Interviewer: A tryptophan sits among the hydrophobic helices of this site on serine acetyltransferase, facing a 66-residue minibinder.

The target sequence is: MTILRYIRSDLHRYVGPERIGVRTFIVEYVKNPGFKFSVWLRLCHSRCRPLRALARLQHFRFKRKYFLEIPYQTRIGYGLYLGHAGCIVVSPTASIGNNVNLSHFSTVGAVHTPAAVIGDRVYVGPSACLVGAVTIGSDVKIGAGAVVTHDIPAHSVAAGVPARPIGACANNDYIQWPWPVEAPTPTEER

The starting binder is: SAEEAADTETLFSEDPDEQLAAMIFIALFLSRADRLGGTDPDEATRLFLAALRGAARWLERRRAAR

The two are predicted to dock like this:
Amino acid sequence: MTILRYIRSDLHRYVGPERIGVRTFIVEYVKNPGFKFSVWLRLCHSRCRPLRALARLQHFRFKRKYFLEIPYQTRIGYGLYLGHAGCIVVSPTASIGNNVNLSHFSTVGAVHTPAAVIGDRVYVGPSACLVGAVTIGSDVKIGAGAVVTHDIPAHSVAAGVPARPIGACANNDYIQWPWPVEAPTPTEER
Amino acid sequence: SAEEAADTETLFSEDPDEQLAAMIFIALFLSRADRLGGTDPDEATRLFLAALRGAARWLERRRAAR
């Protein structure tokens, strides 16, 4: 298991497989606060104590600078995309799958329960709030401004306050450049 | 190019010995990024590549000395 694979998977979401390289790594780090933040977020898990300490300091610094309250304790899969980073709040008790978009002003939170369990290839739209111990299936689009207080089945478009499934989403085409994670066979996906 | 592909493999190495060196290099270089990121991205890339290749040569010398 490698932190560098997570960082590469995050970069993949910004530039795609054909453009991954040293130049795009530097350009996206400089240009995109969301990608910059995710680099330090991933490095927070280093087994090397001095590196881990530096990464946790930088993570804290950029959390405050960019208003990105995404704890390094939160479980987050490959290919995190924060392309319009700003004012995102995520509970440490949340679980986030692979190839998820967290848009600006989104919240994944809870008061007296664990926060949401989010599957793979989920788009969390701008200003959407996922509240409490809800399960969001894979290949879900959560519309801008939605307030999600109930589970959302996989392959759905959900919107509104409170959010309801309003349509089908066979493959989430809002997820650009998904990092190829070894996919389960179709008979094992639920 | 072959050189670009080799640089990418160095940066994102799957070799356990190289991974730690790459992560330390990334962390130290990027923690100073304000001075580099406030300038031309091409210049920042050249400086990053020079340091990355230097770190790779240093690691190879350590392995040869075992």

How do they meet?

Designer: The binder's second helix lies across that tryptophan, target Trp40, while its first and third helices gather around target Val22 and Phe25. All the structures and binding effects we discuss are computed, not measured.

Interviewer: Up, down, or flat: binding after changing binder Phe12 to Trp?

Designer: Sharply down, in the prediction. This loop residue rests against target Ile7, Arg8, Leu11 and Ile20. Trp keeps those and adds target Phe25, but binder Thr8 leaves target Gly21. The larger ring may displace the first helix. The starting design remains the current lead.

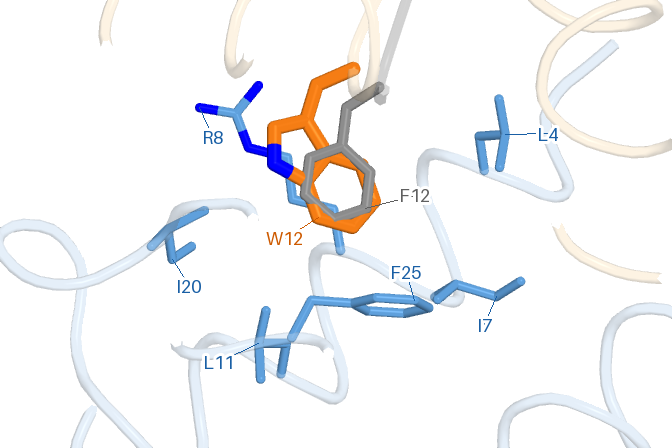
Phe12 to Trp near target Ile7, Arg8, Leu11, Ile20 and Phe25, with the old side chain gray, the new one orange and target residues blue. The close-ups each come from a single predicted structure, whose polar contacts are dashed; only those that persist from model to model count as bonds in the text.

Interviewer: Predict the consequence of Ala55 to His for target engagement.

Designer: Probably much stronger engagement, making this the current lead. Neither side chain at this third-helix position holds a steady target contact. Elsewhere, binder Phe12 gains target Phe25 and binder Pro41 gains target Val27, so the benefit may be indirect, through how the helices settle.

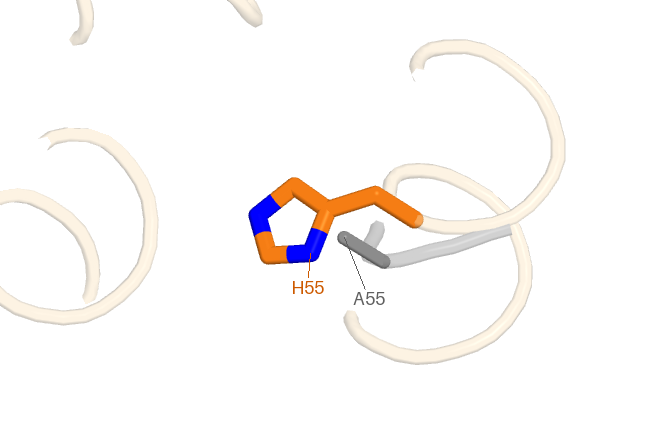
Ala55 to His, with no target residue close enough to draw.

Interviewer: Could Leu30 to Val weaken the interaction?

Designer: Yes, it is predicted to, so Leu stays. In the second helix, Val keeps Leu's contacts with target Phe25 and Tyr29 and adds Trp40. However, binder Phe12, Asp34 and Pro41 lose target Ile20, Phe62 and Val27, respectively. A shorter, beta-branched residue may seat this helix less well.

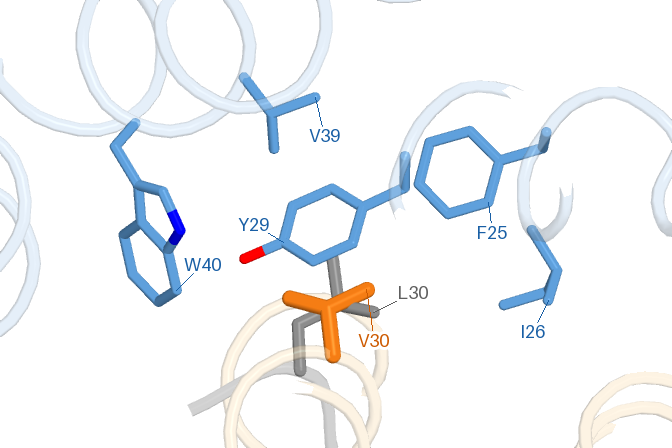
Leu30 to Val beside target Phe25, Tyr29 and Trp40.

Interviewer: Would the Asp7 to Leu candidate bind more weakly than the current lead, or more strongly?

Designer: More strongly, by prediction, and it becomes the current lead. Both residues only graze target Val22 from the first helix, though Leu plausibly suits that nonpolar neighbour better. Binder Glu4 takes over from Asp42 in a salt bridge to target Arg23, and binder Thr8 gains a hydrogen bond to target Val22's backbone. Binder Phe12 and Phe48 lose target Ile20 and Val22, respectively.

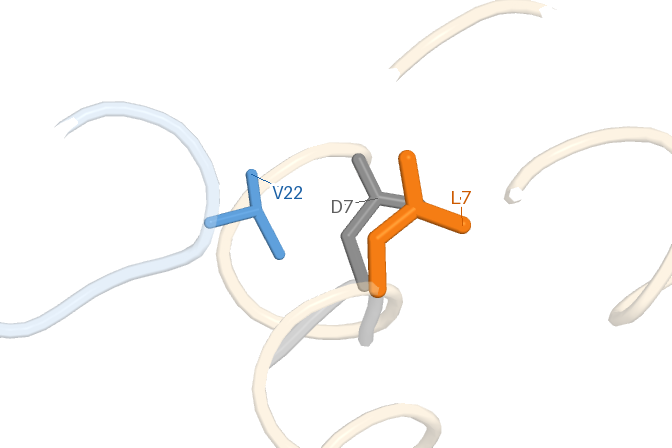
Asp7 to Leu beside target Val22.

Interviewer: How would you characterise the impact of Leu7 to Tyr on the bound state?

Designer: The modelled bound state is destabilised, so Leu stays. Tyr also just brushes target Val22, while binder Leu49 loses target Arg23. Perhaps this position prefers an aliphatic group to either a charge or a bulky ring.

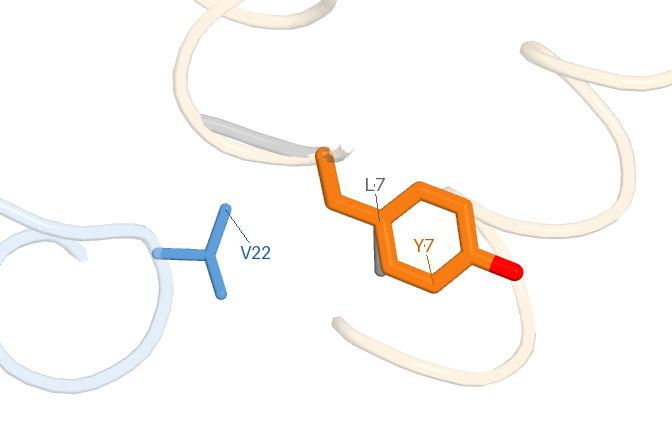
Leu7 to Tyr beside target Val22.

Interviewer: True or false: relative to the current lead, Ala27 to Phe would favor binding.

Designer: False; it is expected to disfavor binding, and Ala stays. Ala sits against target Trp40 from the second helix. Phe also reaches target Leu51 and Leu54, and contacts form elsewhere, but binder Ser31 loses Trp40. The ring may crowd a close fit.

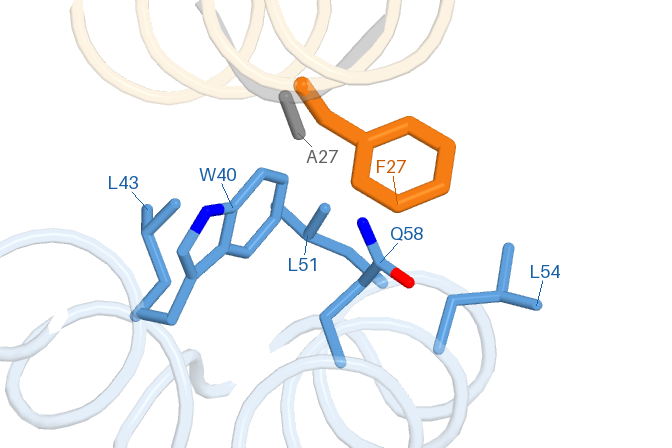
Ala27 to Phe near target Trp40, Leu51 and Leu54.

Interviewer: Up, down, or flat: binding after Ser13 to Pro?

Designer: Flat, as computed, so the current lead stands. Pro settles against target Leu4, which the loop Ser only skims. Binder Glu9 loses its salt bridge to target Arg8, and binder Phe12 loses target Ile7 and Leu11. Gain and losses may cancel.

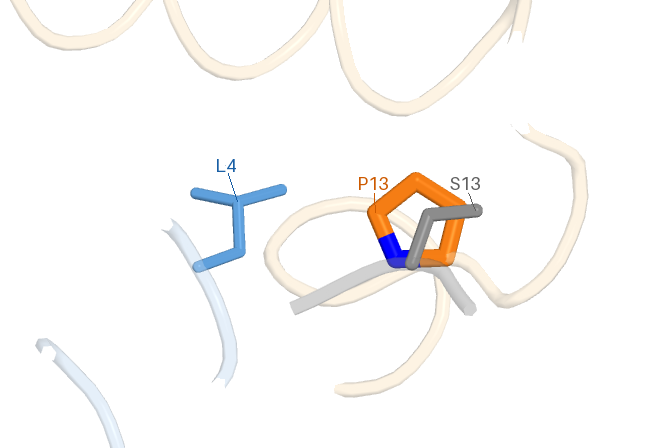
Ser13 to Pro beside target Leu4.

Interviewer: Predict the consequence of combining Gln19 to Leu, Phe29 to Glu and Phe48 to Leu.

Designer: Probably far weaker engagement, so none is kept. In the second helix, position 19 trades target Thr2 for Met1 while keeping Leu4, and position 29 loses its light touch on target Ile26. In the third, position 48 keeps target Ile26 but loses Phe25. Despite some new packing elsewhere, binder Thr8's hydrogen bond and Glu9's salt bridge disappear. Removing aromatic rings from a hydrophobic patch could be costly, but no single replacement can be blamed.

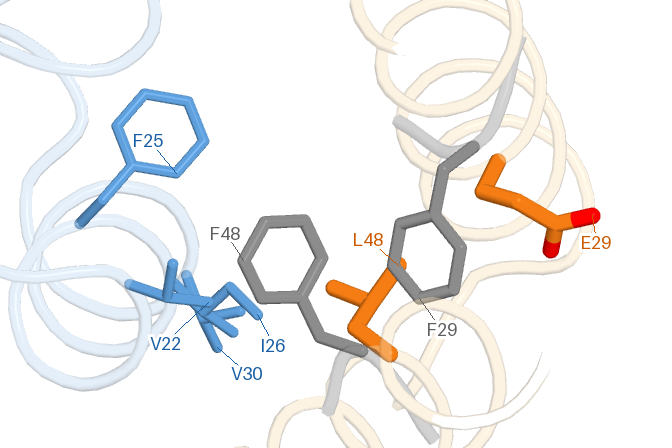
Phe48 to Leu and Phe29 to Glu near target Val22, Phe25, Ile26 and Val30.

Interviewer: Could Ser13 to Thr weaken the interaction?

Designer: Unlikely; predicted binding stays similar. Both residues barely reach target Leu4, so the extra methyl seems to add little. Ser stays.

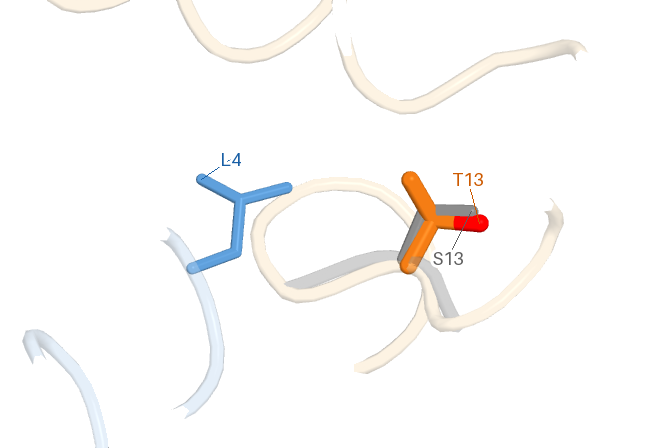
Ser13 to Thr beside target Leu4.

Interviewer: Would the Glu9 to Gly candidate bind more weakly or more strongly?

Designer: Probably neither; the predictions are roughly equal, and Glu stays. The first helix loses its salt bridge to target Arg8, while binder Phe48 regains target Val22. That bridge appears dispensable, perhaps because water competes for the charges.

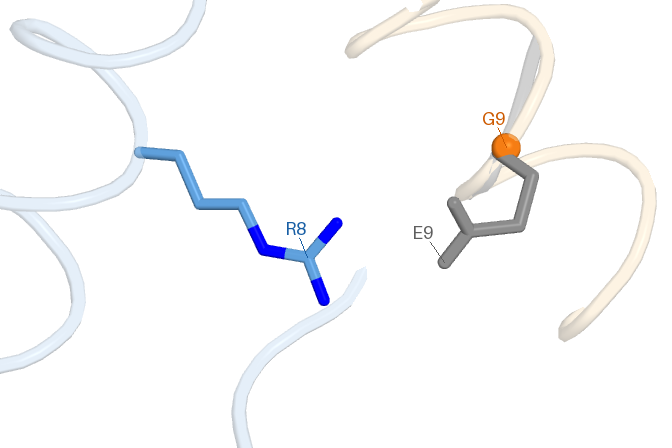
Glu9 to Gly beside target Arg8.

Interviewer: How do Leu11 to Lys, Ile26 to Met and Asp34 to Pro together affect the bound state?

Designer: The modelled bound state is greatly destabilised, and none is kept. In the current lead, first-helix Leu11 covers target Val22 and Phe25. On the second helix, Ile26 skims target Leu4, Phe25, Val39 and Leu43, while Asp34 hydrogen-bonds to target Tyr29, pairs with Lys36 and touches Phe62. The candidate cannot be placed reliably, so its contacts are unknown. A buried charge or a helix-breaking proline could be responsible, but the effects are not separated.

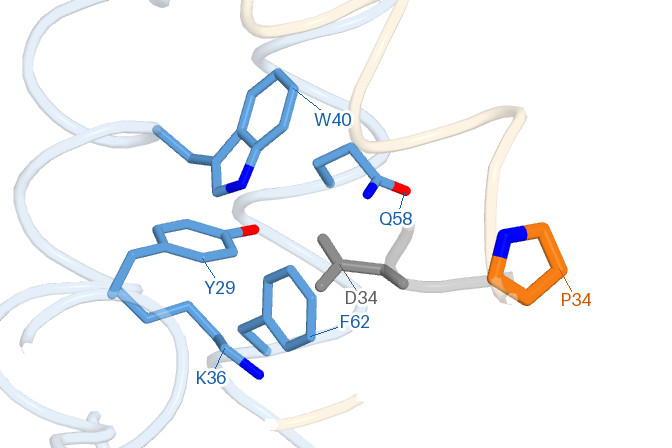
Asp34 to Pro, laid onto the earlier design's pose, near target Tyr29, Lys36 and Phe62.

Interviewer: True or false: Ala44 to Leu would favor binding.

Designer: False; predicted binding is about the same, so Ala stays. From the third helix, Ala grazes target Ile26 and Val30. Leu meets Ile26 more fully, but binder Pro41 loses target Lys31, possibly offsetting that.

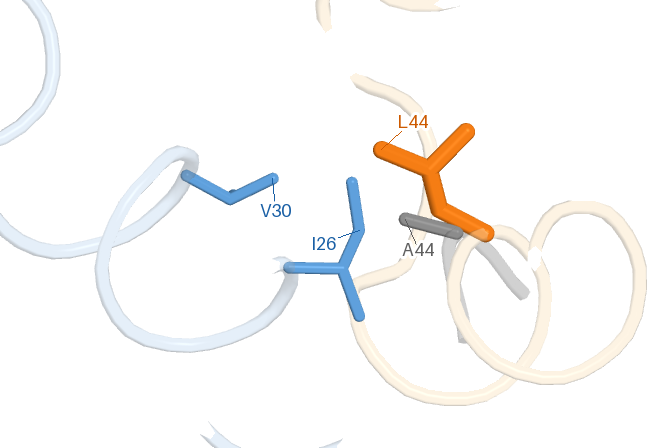
Ala44 to Leu near target Ile26 and Val30.

Interviewer: Up, down, or flat: binding after Leu49 to Ile?

Designer: Flat, by prediction. Both isomers lie against target Val22 and Arg23 from the third helix, apparently offering equivalent nonpolar surface. Leu stays.

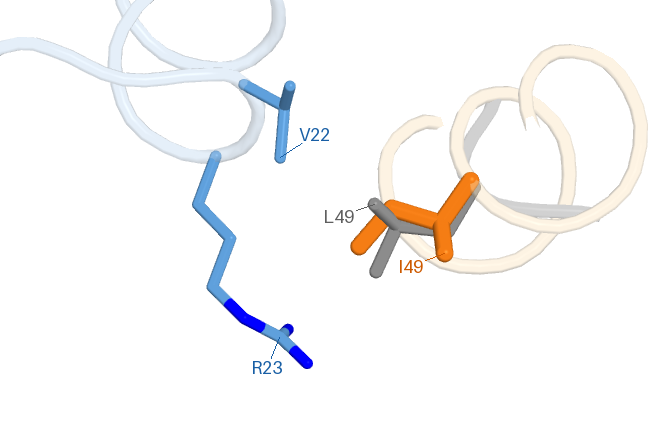
Leu49 to Ile beside target Val22 and Arg23.

Interviewer: Predict the consequence of Ser31 to Phe for engagement.

Designer: Probably no change, so Ser stays. This second-helix position keeps target Leu54 and exchanges Trp40 for Gln58, which looks like an even trade.

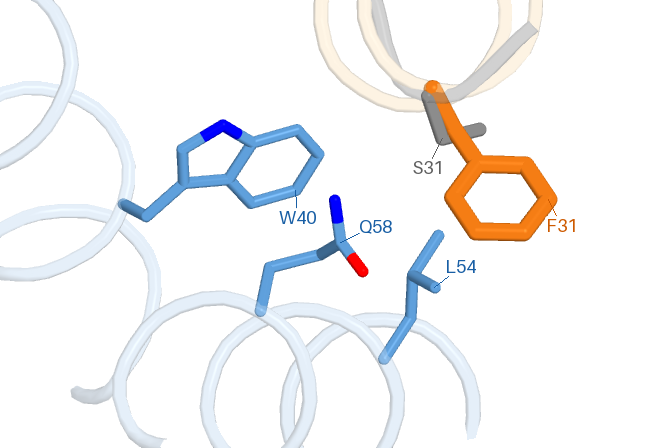
Ser31 to Phe near target Trp40, Leu54 and Gln58.

Interviewer: Could binder Ile26 to Ser weaken the interaction?

Designer: Unlikely; it is expected to stay similar. Ser gives up Ile's glancing contacts with target Leu4, Phe25, Val39 and Leu43, which suggests they contribute little. The current lead stands.

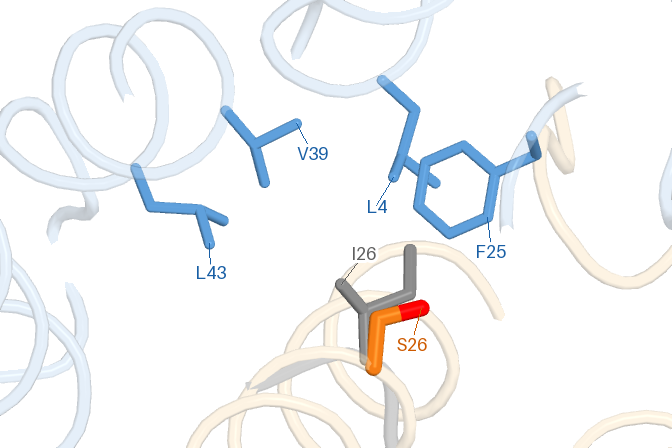
Ile26 to Ser near target Leu4, Phe25, Val39 and Leu43.

Interviewer: Would a candidate with Ser13 to Thr, Ala22 to Thr and Gly38 to Ile bind more weakly or more strongly?

Designer: More strongly, as modelled, and all three are kept. Binder Thr13 still only skims target Leu4, but second-helix Thr22 rests against it where Ala hardly reached. Loop Ile38 brushes target Val30, whereas Gly had no steady contact. Binder Ala44 also gains Val30, while binder Thr45 and Leu49 lose target Ile26 and Arg23, respectively. Ser13 to Thr is neutral alone, which points toward the other replacements or the combination without isolating either.

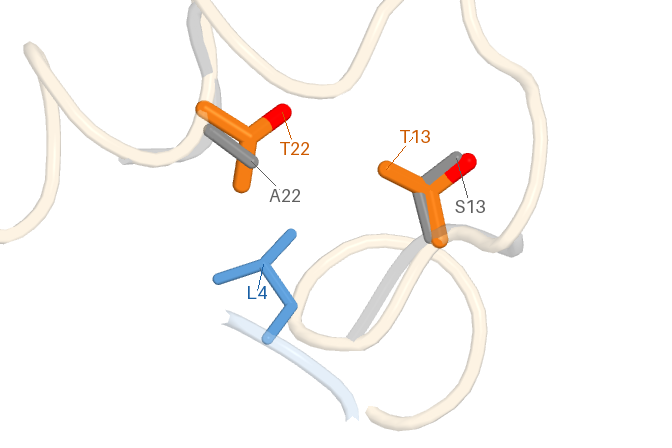
Ala22 to Thr and Ser13 to Thr beside target Leu4.

Interviewer: Which design ranks best overall?

Designer: That candidate, with predicted binding far better than the start's and a confidently modelled interface. It carries Asp7 to Leu, Ser13 to Thr, Ala22 to Thr, Gly38 to Ile and Ala55 to His.

Its sequence is: SAEEAALTETLFTEDPDEQLATMIFIALFLSRADRLGITDPDEATRLFLAALRGHARWLERRRAAR

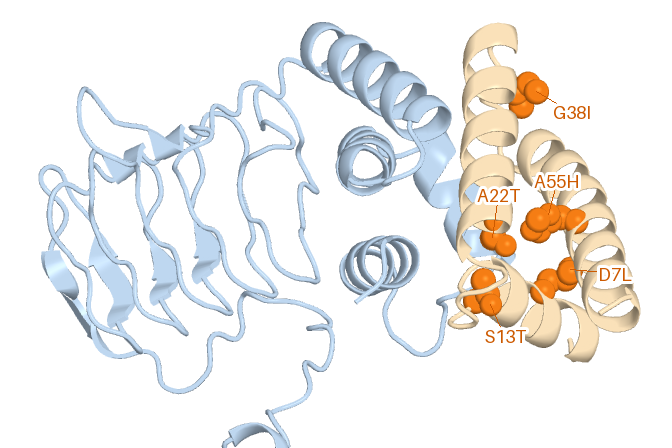
The final complex, with the target pale blue, the binder pale orange and side chains that differ from the start as orange spheres.

Interviewer: What does this target want from a binder?

Designer: The predictions favor a hydrophobic face with carefully sized side chains: Phe at binder position 12 against target Ile7, Leu11 and Phe25, small Ala at 27 against Trp40, and Leu at 30 against Phe25 and Tyr29. Binder Leu11 and Phe48 complete the cover around target Phe25, and binder Asp34 supplies a polar partner for target Tyr29 and Lys36, though these three are only replaced in groups.

Outside that core, the predictions favor Leu at 7, His at 55, and Thr13, Thr22 and Ile38 as a set. Binder positions 9, 13, 26, 31, 44 and 49 tolerate the single replacements tried. The predictions argue against extra bulk at 7, 12 or 27, against Val at 30 and, less certainly, against charge at 11, proline at 34 or losing the rings at 29 and 48. They favor side chains that fit without disturbing the rest of the interface over those that simply touch more of the target.